# Editing a nanobody against a fungal ankyrin repeat protein

The target is an ankyrin repeat-containing domain protein from Hypocreomycetidae.

Target sequence: MDPDNDRFPLHTAAREGRATVAEALLKADPKLSQRKDDDGRFPIHWAASSNNLDIMLLLANQRSFDADVQDDSGWSPLMISASVPDSEAILKLLIQRDADINLKNTSGQVNTPLTSPPQPLHG

Starting nanobody, numbered sequentially along the chain: EVQLVESGGGLVQAGGSLRLFCAASGFTSDYLLDAWLRQAPGKRREWVALIRIDGLILYADSVKDRFTISRDNAKNTVSLQMNSLKPEDTAIYFCARLLGPNRALWGQGTQVTVSS

Predicted structure:
Amino acid sequence: MDPDNDRFPLHTAAREGRATVAEALLKADPKLSQRKDDDGRFPIHWAASSNNLDIMLLLANQRSFDADVQDDSGWSPLMISASVPDSEAILKLLIQRDADINLKNTSGQVNTPLTSPPQPLHG
Amino acid sequence: EVQLVESGGGLVQAGGSLRLFCAASGFTSDYLLDAWLRQAPGKRREWVALIRIDGLILYADSVKDRFTISRDNAKNTVSLQMNSLKPEDTAIYFCARLLGPNRALWGQGTQVTVSS
Repeated sequence: MDPDNDRFPLHTAAREGRATVAEALLKADPKLSQRKDDDGRFPIHWAASSNNLDIMLLLANQRSFDADVQDDSGWSPLMISASVPDSEAILKLLIQRDADINLKNTSGQVNTPLTSPPQPLHG
Repeated sequence: EVQLVESGGGLVQAGGSLRLFCAASGFTSDYLLDAWLRQAPGKRREWVALIRIDGLILYADSVKDRFTISRDNAKNTVSLQMNSLKPEDTAIYFCARLLGPNRALWGQGTQVTVSS
């Protein structure tokens, strides 16, 4: 894959901690923060899993910020940060922004395991 | 099969104290954190305190310095010491253990009522 042809540049910046690049991308197109990549993640999930506080702060300043958004596997940013070492700053920010624990795990959603079997993926 | 069971709730006068307990009935390998949450009538469930498996502790601003979360690994319990209770602390208190995606354990809840 050609690096200059990155389909998900904000996700890449969030994973790699390139805050100046992420800020420029968000100024140019704020909707990039609301796009899932091929792994089913929004940029906020990558900021959480890579423990990139500067990226999380940029995302938290967006009008569209949602501390509870879940990836396709059901992980919220708070759940991801709970599993990451040295994540106190991001966890505190998410708690201050009223992140809910397991809201989608206990309520029916398209991918809930309680009442509907998951759709099989072709292997 | 692991279950969480809360106890210690009740009626208390404002300014008083209560201690809540959450006992896990079995072993859970590879969990992420234990937490206390609460839900007052007509309101959304909110975080009160959490203790991560590595020992990190965080509190909601509304209870900081009044509530203390602790864990006793020998008894497999998590507790919440609640001091200087206010009527605004009246709620059903739940303990929860976050295991991973799509998986959390919840207790049944214990009522705390703070009278003025």

All structures and binding outcomes here are computational predictions, and none has been measured.

## R52Y and L98F

What happens when aromatic rings enter CDR2 and CDR3 together? The result is a large predicted loss against the parent, the best design so far. Binder R52 lies against target A82 and L91 and hydrogen-bonds to S87 and the V84 backbone, while binder L98 touches target M79. Tyrosine may be unable to reproduce those bonds, but the candidate has no reliable pose, and either edit could be responsible.

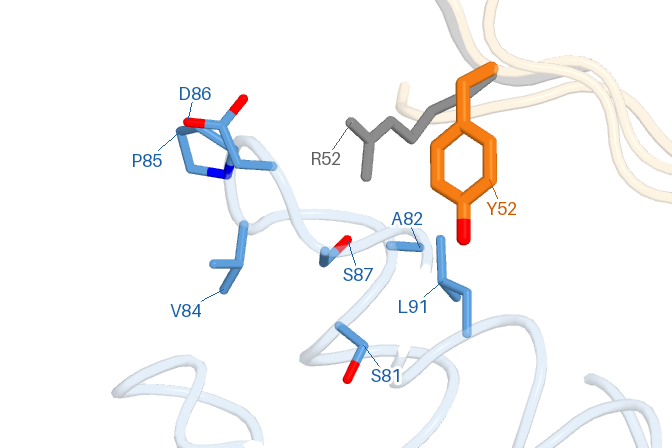
R52Y overlaid on the parent's pose near target A82, V84, S87 and L91, with the old side chain gray, the new one orange and the target blue. Here and below, any dashes link polar atoms that lie close in one sampled model; the description keeps to bonds found in a majority of the models.

## L58M and P101G

Can the binder use more flexibility? The calculation strongly disfavors this pair and finds no convincing pose. In the parent, CDR2's L58 rests on target L91 and K92, and CDR3's P101 on target W75. Glycine removes the proline ring and frees the backbone, a plausible cost that cannot be separated from the methionine's effect.

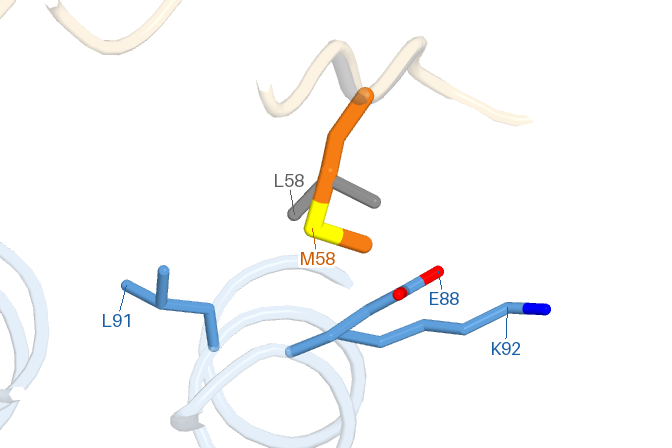
L58M overlaid on the parent's pose beside target E88, L91 and K92.

## L98M

How does methionine fare in CDR3? Predicted binding is essentially unchanged, so the parent stays. Binder M98 keeps leucine's contact with target M79 and also reaches I101. As the pose shifts, binder R52 gains a hydrogen bond to the target's A82 backbone, and binder D61 a salt bridge with target K92. A flexible hydrophobic chain seems tolerated here, though the added contacts bring no advantage.

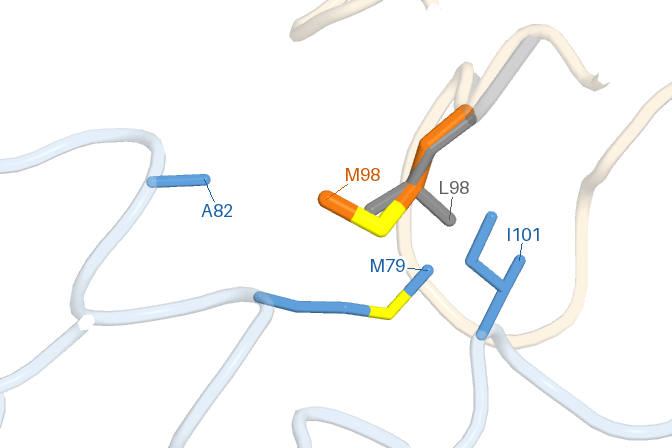
L98M near target M79, A82 and I101, with the parent overlaid on the new pose.

## L32E and L98Y

What if two leucines give way to an acid and a tyrosine? A large predicted loss follows, with no dependable pose. CDR1's L32 normally sits against the target's helical A82 and S83, and binder L98 against M79. Burying a charge or crowding in a ring could each disturb this largely nonpolar patch.

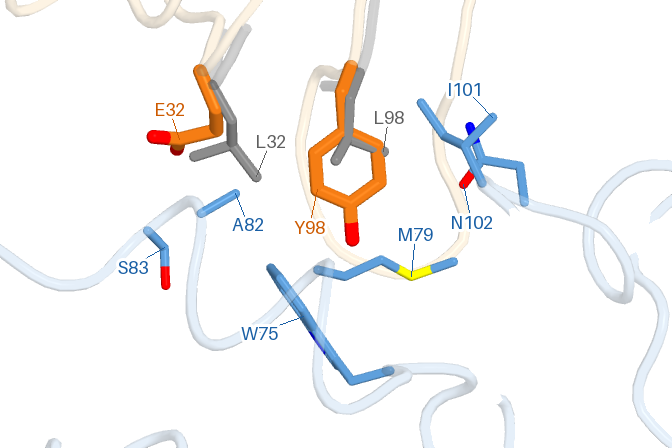
L32E and L98Y overlaid on the parent's pose near target W75, M79, A82 and S83.

## L33I and L56N

Does a reshaped CDR1 residue combine well with a polar one in CDR2? The pair is disfavored by the calculation. Binder L33 only grazes target A82 and I101, while binder L56 leans on target E88. Asparagine offers less nonpolar surface and isoleucine branches closer to the backbone, but without a trustworthy pose neither explanation is established.

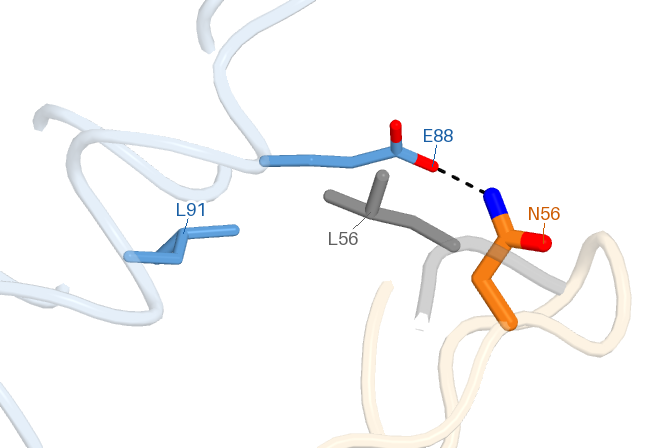
L56N beside target E88 and L91.

## L56T and P101A

Will smaller side chains serve? They give a predicted loss and an unresolved pose. In the parent, binder L56 meets target E88 and binder P101 meets target W75. Both replacements offer less surface for those contacts, and their effects remain entangled.

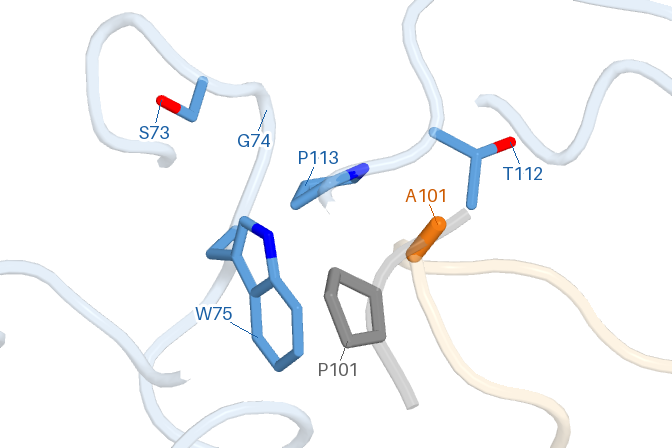
P101A near target S73, G74 and W75.

## R103K

Does it matter which positive residue sits here in CDR3? The calculation shows no real preference, and the parent is retained. Binder R103 brushes target N105, whereas lysine has no lasting contact. The pose shifts, bringing binder L58 against target E88 and binder D61 into a salt bridge with K92. The arginine appears to contribute little.

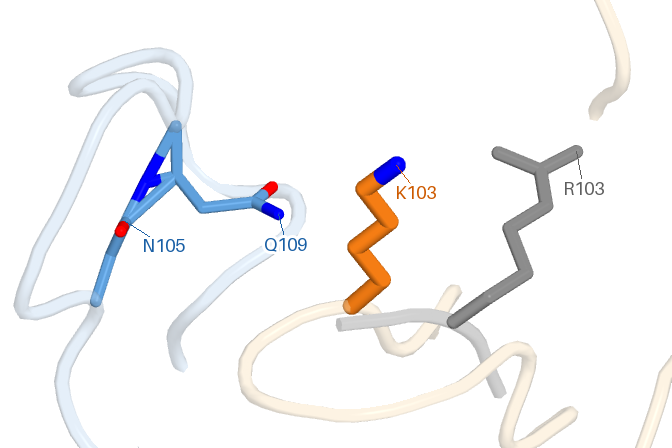
R103K near target N105 and Q109.

## P101S

Can serine stand in for proline? This single edit produces a large predicted loss, and no credible pose emerges. Binder P101 sets its ring against target W75, a common pairing of proline with an aromatic side chain. Serine probably sacrifices both that packing and the restraint proline places on CDR3.

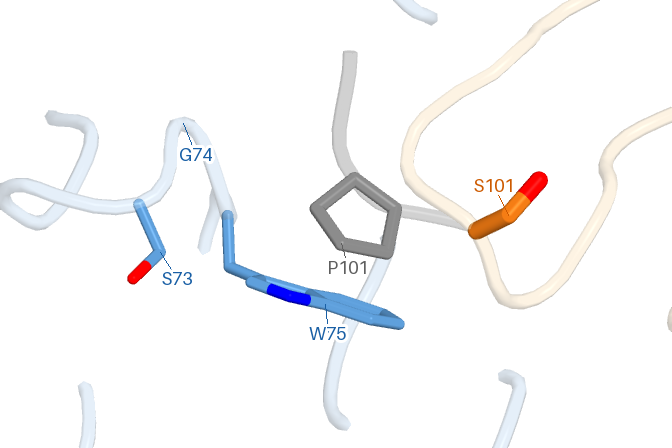
P101S overlaid on the parent's pose near target S73, G74 and W75.

## G100V and A104I

What about adding hydrophobic bulk to CDR3? The calculation disfavors it and leaves the pose uncertain. Binder G100 makes only glancing contact with target W75, and binder A104 has no steady partner. Those contacts explain little, although branched side chains might restrict the loop's shape.

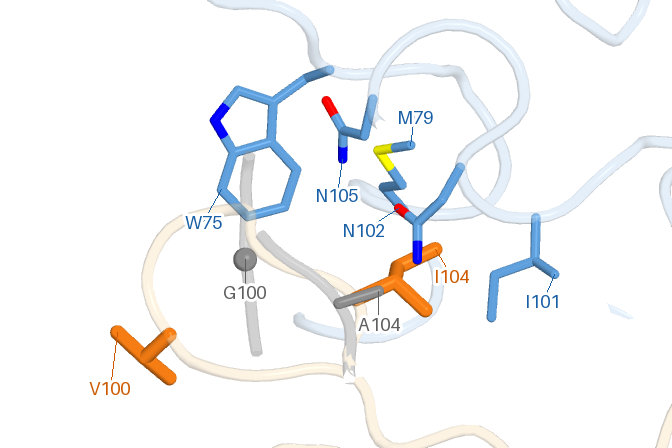
G100V and A104I overlaid on the parent's pose near target W75, M79 and I101.

## P101M

Would a longer, nonpolar side chain suit target W75? Methionine brings a predicted loss, milder than serine's, with no reliable pose. It can supply hydrophobic surface in place of binder P101, but cannot lock the backbone. Together, the two single edits suggest that proline's shape and rigidity matter beyond its hydrophobicity.

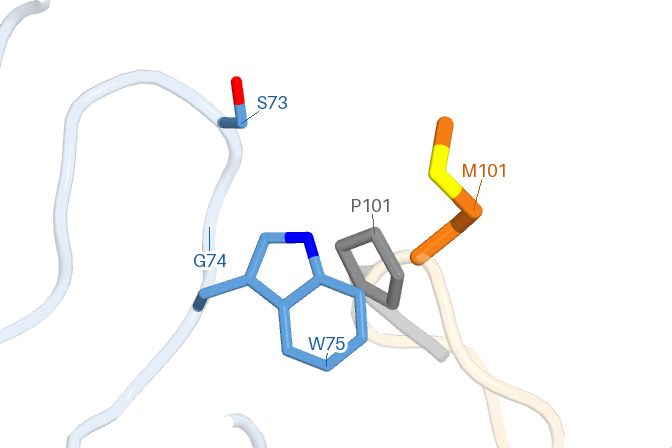
P101M overlaid on the parent's pose near target S73, G74 and W75.

## L98I and N102R

How does CDR3 take a leucine isomer together with a new charge? The outcome is a predicted loss. Binder L98 touches target M79, while binder N102 hydrogen-bonds to the target's S73 backbone and, through its own backbone, to N105. Arginine may be too long for that arrangement, but the candidate has no settled pose and neither edit is isolated.

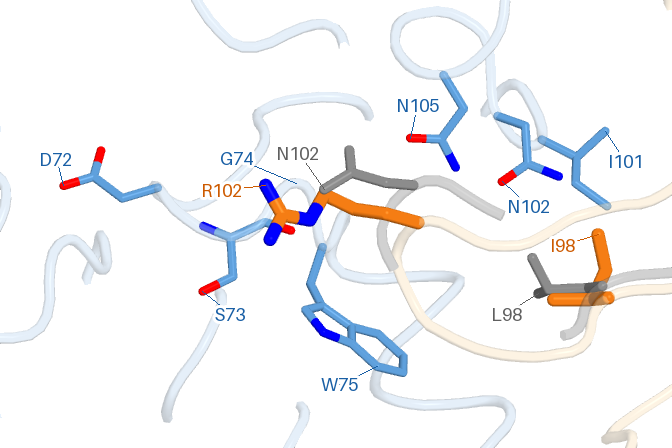
L98I and N102R overlaid on the parent's pose near target S73, W75, I101 and N105.

## R52K and L105K

What do lysines in CDR2 and CDR3 do? They yield a predicted gain, and this candidate becomes the parent. Binder K52 preserves arginine's contacts with target A82, V84, S87 and L91, and adds a hydrogen bond to the A82 backbone. Its compact charged tip may fit well among the carbonyls where the target helix ends.

Binder position 105 has no steady contact before or after. Elsewhere, binder L58 gains contact with target E88, and binder N102 with target K104. The contacts point toward K52, but the gain belongs to the pair.

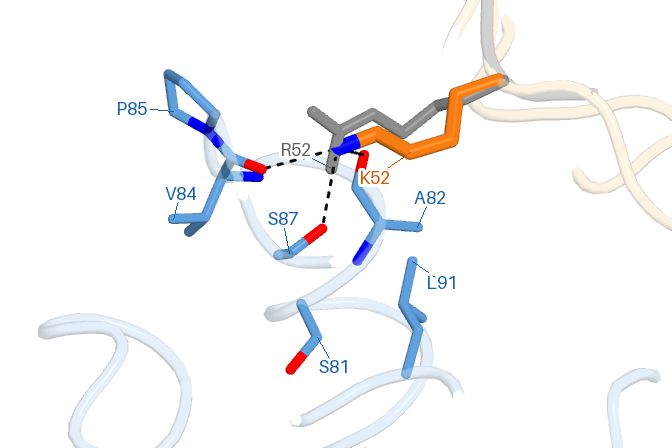
R52K near target A82, V84, S87 and L91, with the parent overlaid on the new pose.

## L58V

What does shortening this CDR2 side chain do? Valine is favored by the calculation and is carried forward with both lysines. It touches target E88, L91 and K92, just as leucine does, so the difference may lie in how the surrounding surface settles.

Binder L32 now reaches target M79, L56 reaches D86, and D61 hydrogen-bonds to Q96. In exchange, binder L50 loses target I95, and binder L98 loses M79. A smaller side chain plausibly lets the nanobody sit more comfortably against this helix.

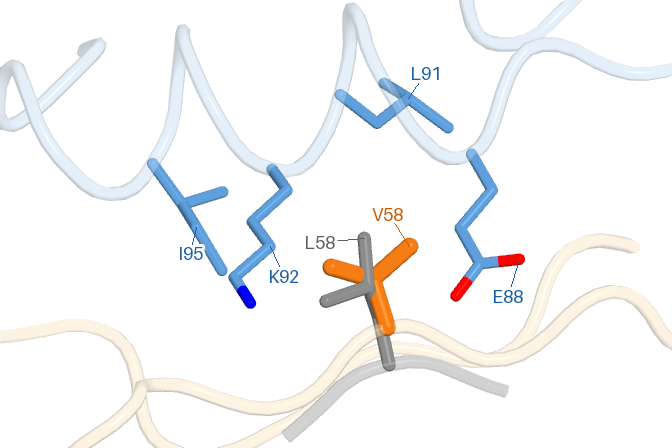
L58V beside target E88, L91, K92 and I95.

## R103T and A104K

Can CDR3's positive charge move along by one position? Doing so gives a predicted loss. In the parent, binder R103 has no steady contact and A104 merely skims target I101 and N102; neither replacement finds a lasting partner. The pose shifts, binder L33 meets target A82, and binder L98 trades target I101 for M79. Any effect seems indirect, perhaps through loop shape.

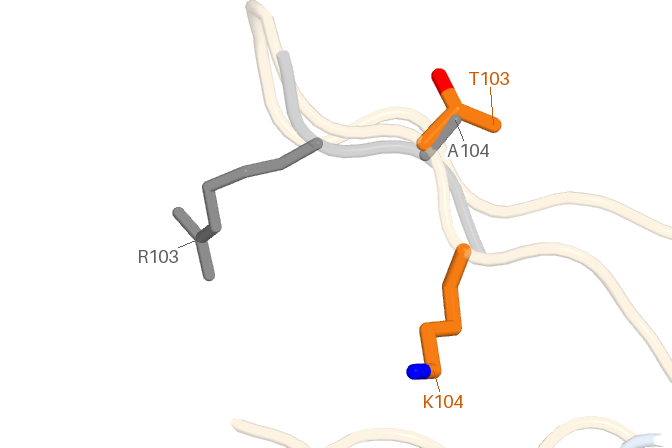
R103T and A104K with the parent overlaid on the new pose and no target residue close enough to draw.

## L32F and V58G

What if one contact residue grows while another loses its side chain? The calculation strongly disfavors the combination and cannot place it with confidence. Binder L32 fits among target W75, M79, A82 and S83, while V58 covers E88, L91 and K92. Phenylalanine might crowd the first site, and glycine would leave the second bare.

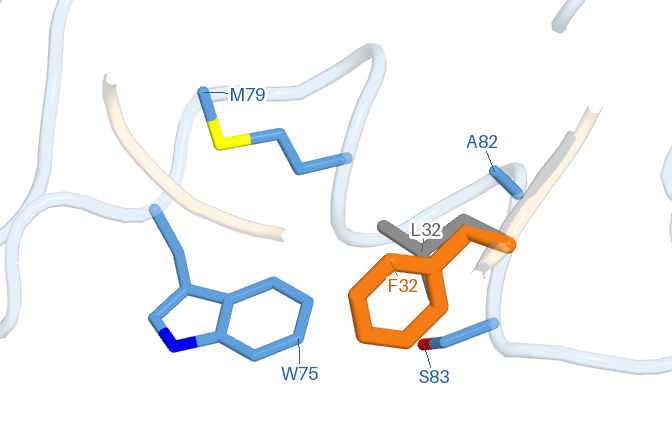
L32F overlaid on the parent's pose near target W75, M79, A82 and S83.

## L33A

How much does a lightly touching CDR1 residue matter? Trimming it causes a predicted loss. Alanine gives up leucine's faint contacts with target A82 and I101, and the pose shifts. Binder L32 loses target M79, R44 loses its salt bridge with target D98, and W106 loses target N102. New contacts from binder D61 to target Q96 and binder L98 to M79 do not compensate. L33 may help position its neighbors.

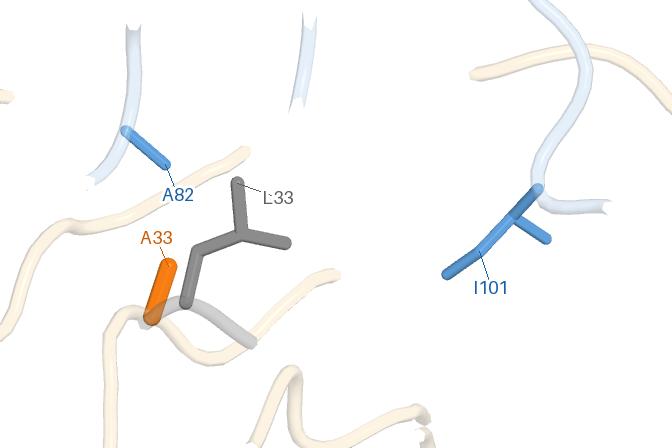
L33A near target A82 and I101.

## K52R and V58L

What happens when CDR2 returns to its starting sequence? A large predicted loss results, with no dependable pose. The reversal replaces binder K52, bonded to target V84 and S87, and V58, seated against E88, L91 and K92. Since binder K105 remains, it evidently cannot sustain the predicted improvement alone.

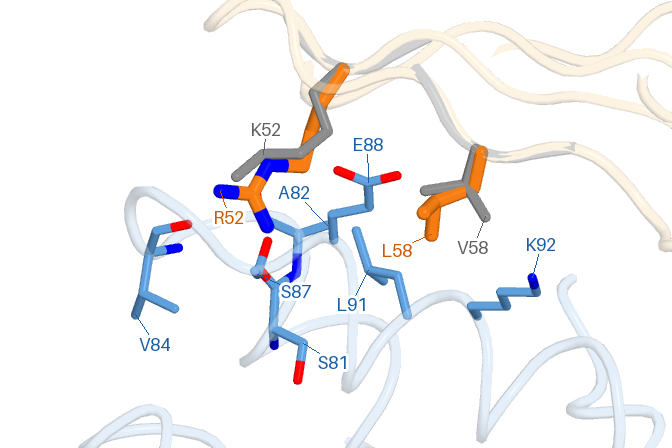
K52R and V58L overlaid on the parent's pose near target V84, S87, E88, L91 and K92.

## L32F and N102D

How does a CDR1 ring fare alongside an acid in CDR3? This pair is heavily disfavored by the calculation. Binder F32 keeps target W75, A82 and S83 but loses M79. Binder D102 hydrogen-bonds to target Q70, abandoning asparagine's contacts with K104 and N105. The pose shifts, and binder D61 loses its salt bridge with target K92. Both F32 candidates fare poorly, though each carries another edit.

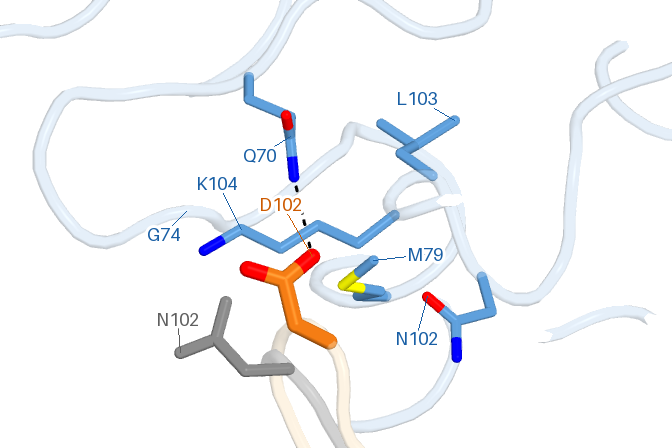
N102D near target Q70, G74 and K104, with the parent overlaid on the new pose.

## What the target wants from a binder

The best design carries R52K, L58V and L105K. It shows a large predicted gain over the start, with a moderately confident interface.

Final sequence: EVQLVESGGGLVQAGGSLRLFCAASGFTSDYLLDAWLRQAPGKRREWVALIKIDGLIVYADSVKDRFTISRDNAKNTVSLQMNSLKPEDTAIYFCARLLGPNRAKWGQGTQVTVSS

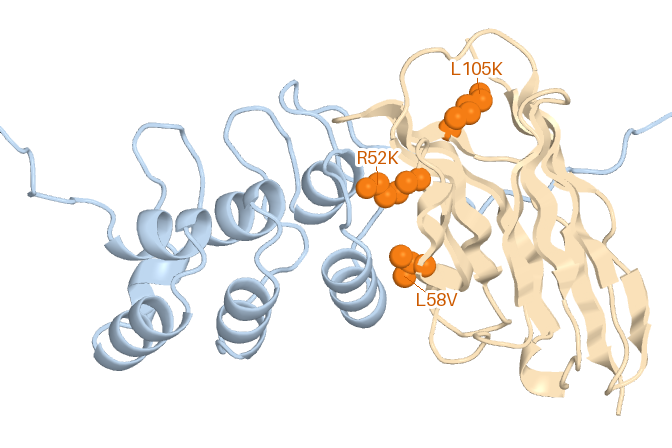
The final complex, with the target pale blue, the binder pale orange and side chains that differ from the start as orange spheres.

In CDR2, the predictions favor lysine at 52, donating hydrogen bonds to target S87 and the V84 backbone, and a compact valine at 58 against E88, L91 and K92. Binder L56 adds contact with target D86 and E88.

Around target W75 and M79, they favor proline at binder 101 and retaining L32, with L33 as likely support. Binder 98 accepts leucine or, in the starting background, methionine. Binder N102 sits against target K104 and N105.

The framework also carries the modelled interface, although these positions are never edited. Binder W47 covers target L78, I95 and I101, and W106 meets I101 and N102. Binder R44 and D61 form salt bridges with target D98 and K92, respectively.

The predictions argue most directly against replacing binder P101 or trimming L33. Aromatic rings at binder 32, 52 or 98, an acid at 32, polar residues at 56 and charges at 102 also appear in disfavored candidates, but only in paired edits, so those warnings are less certain.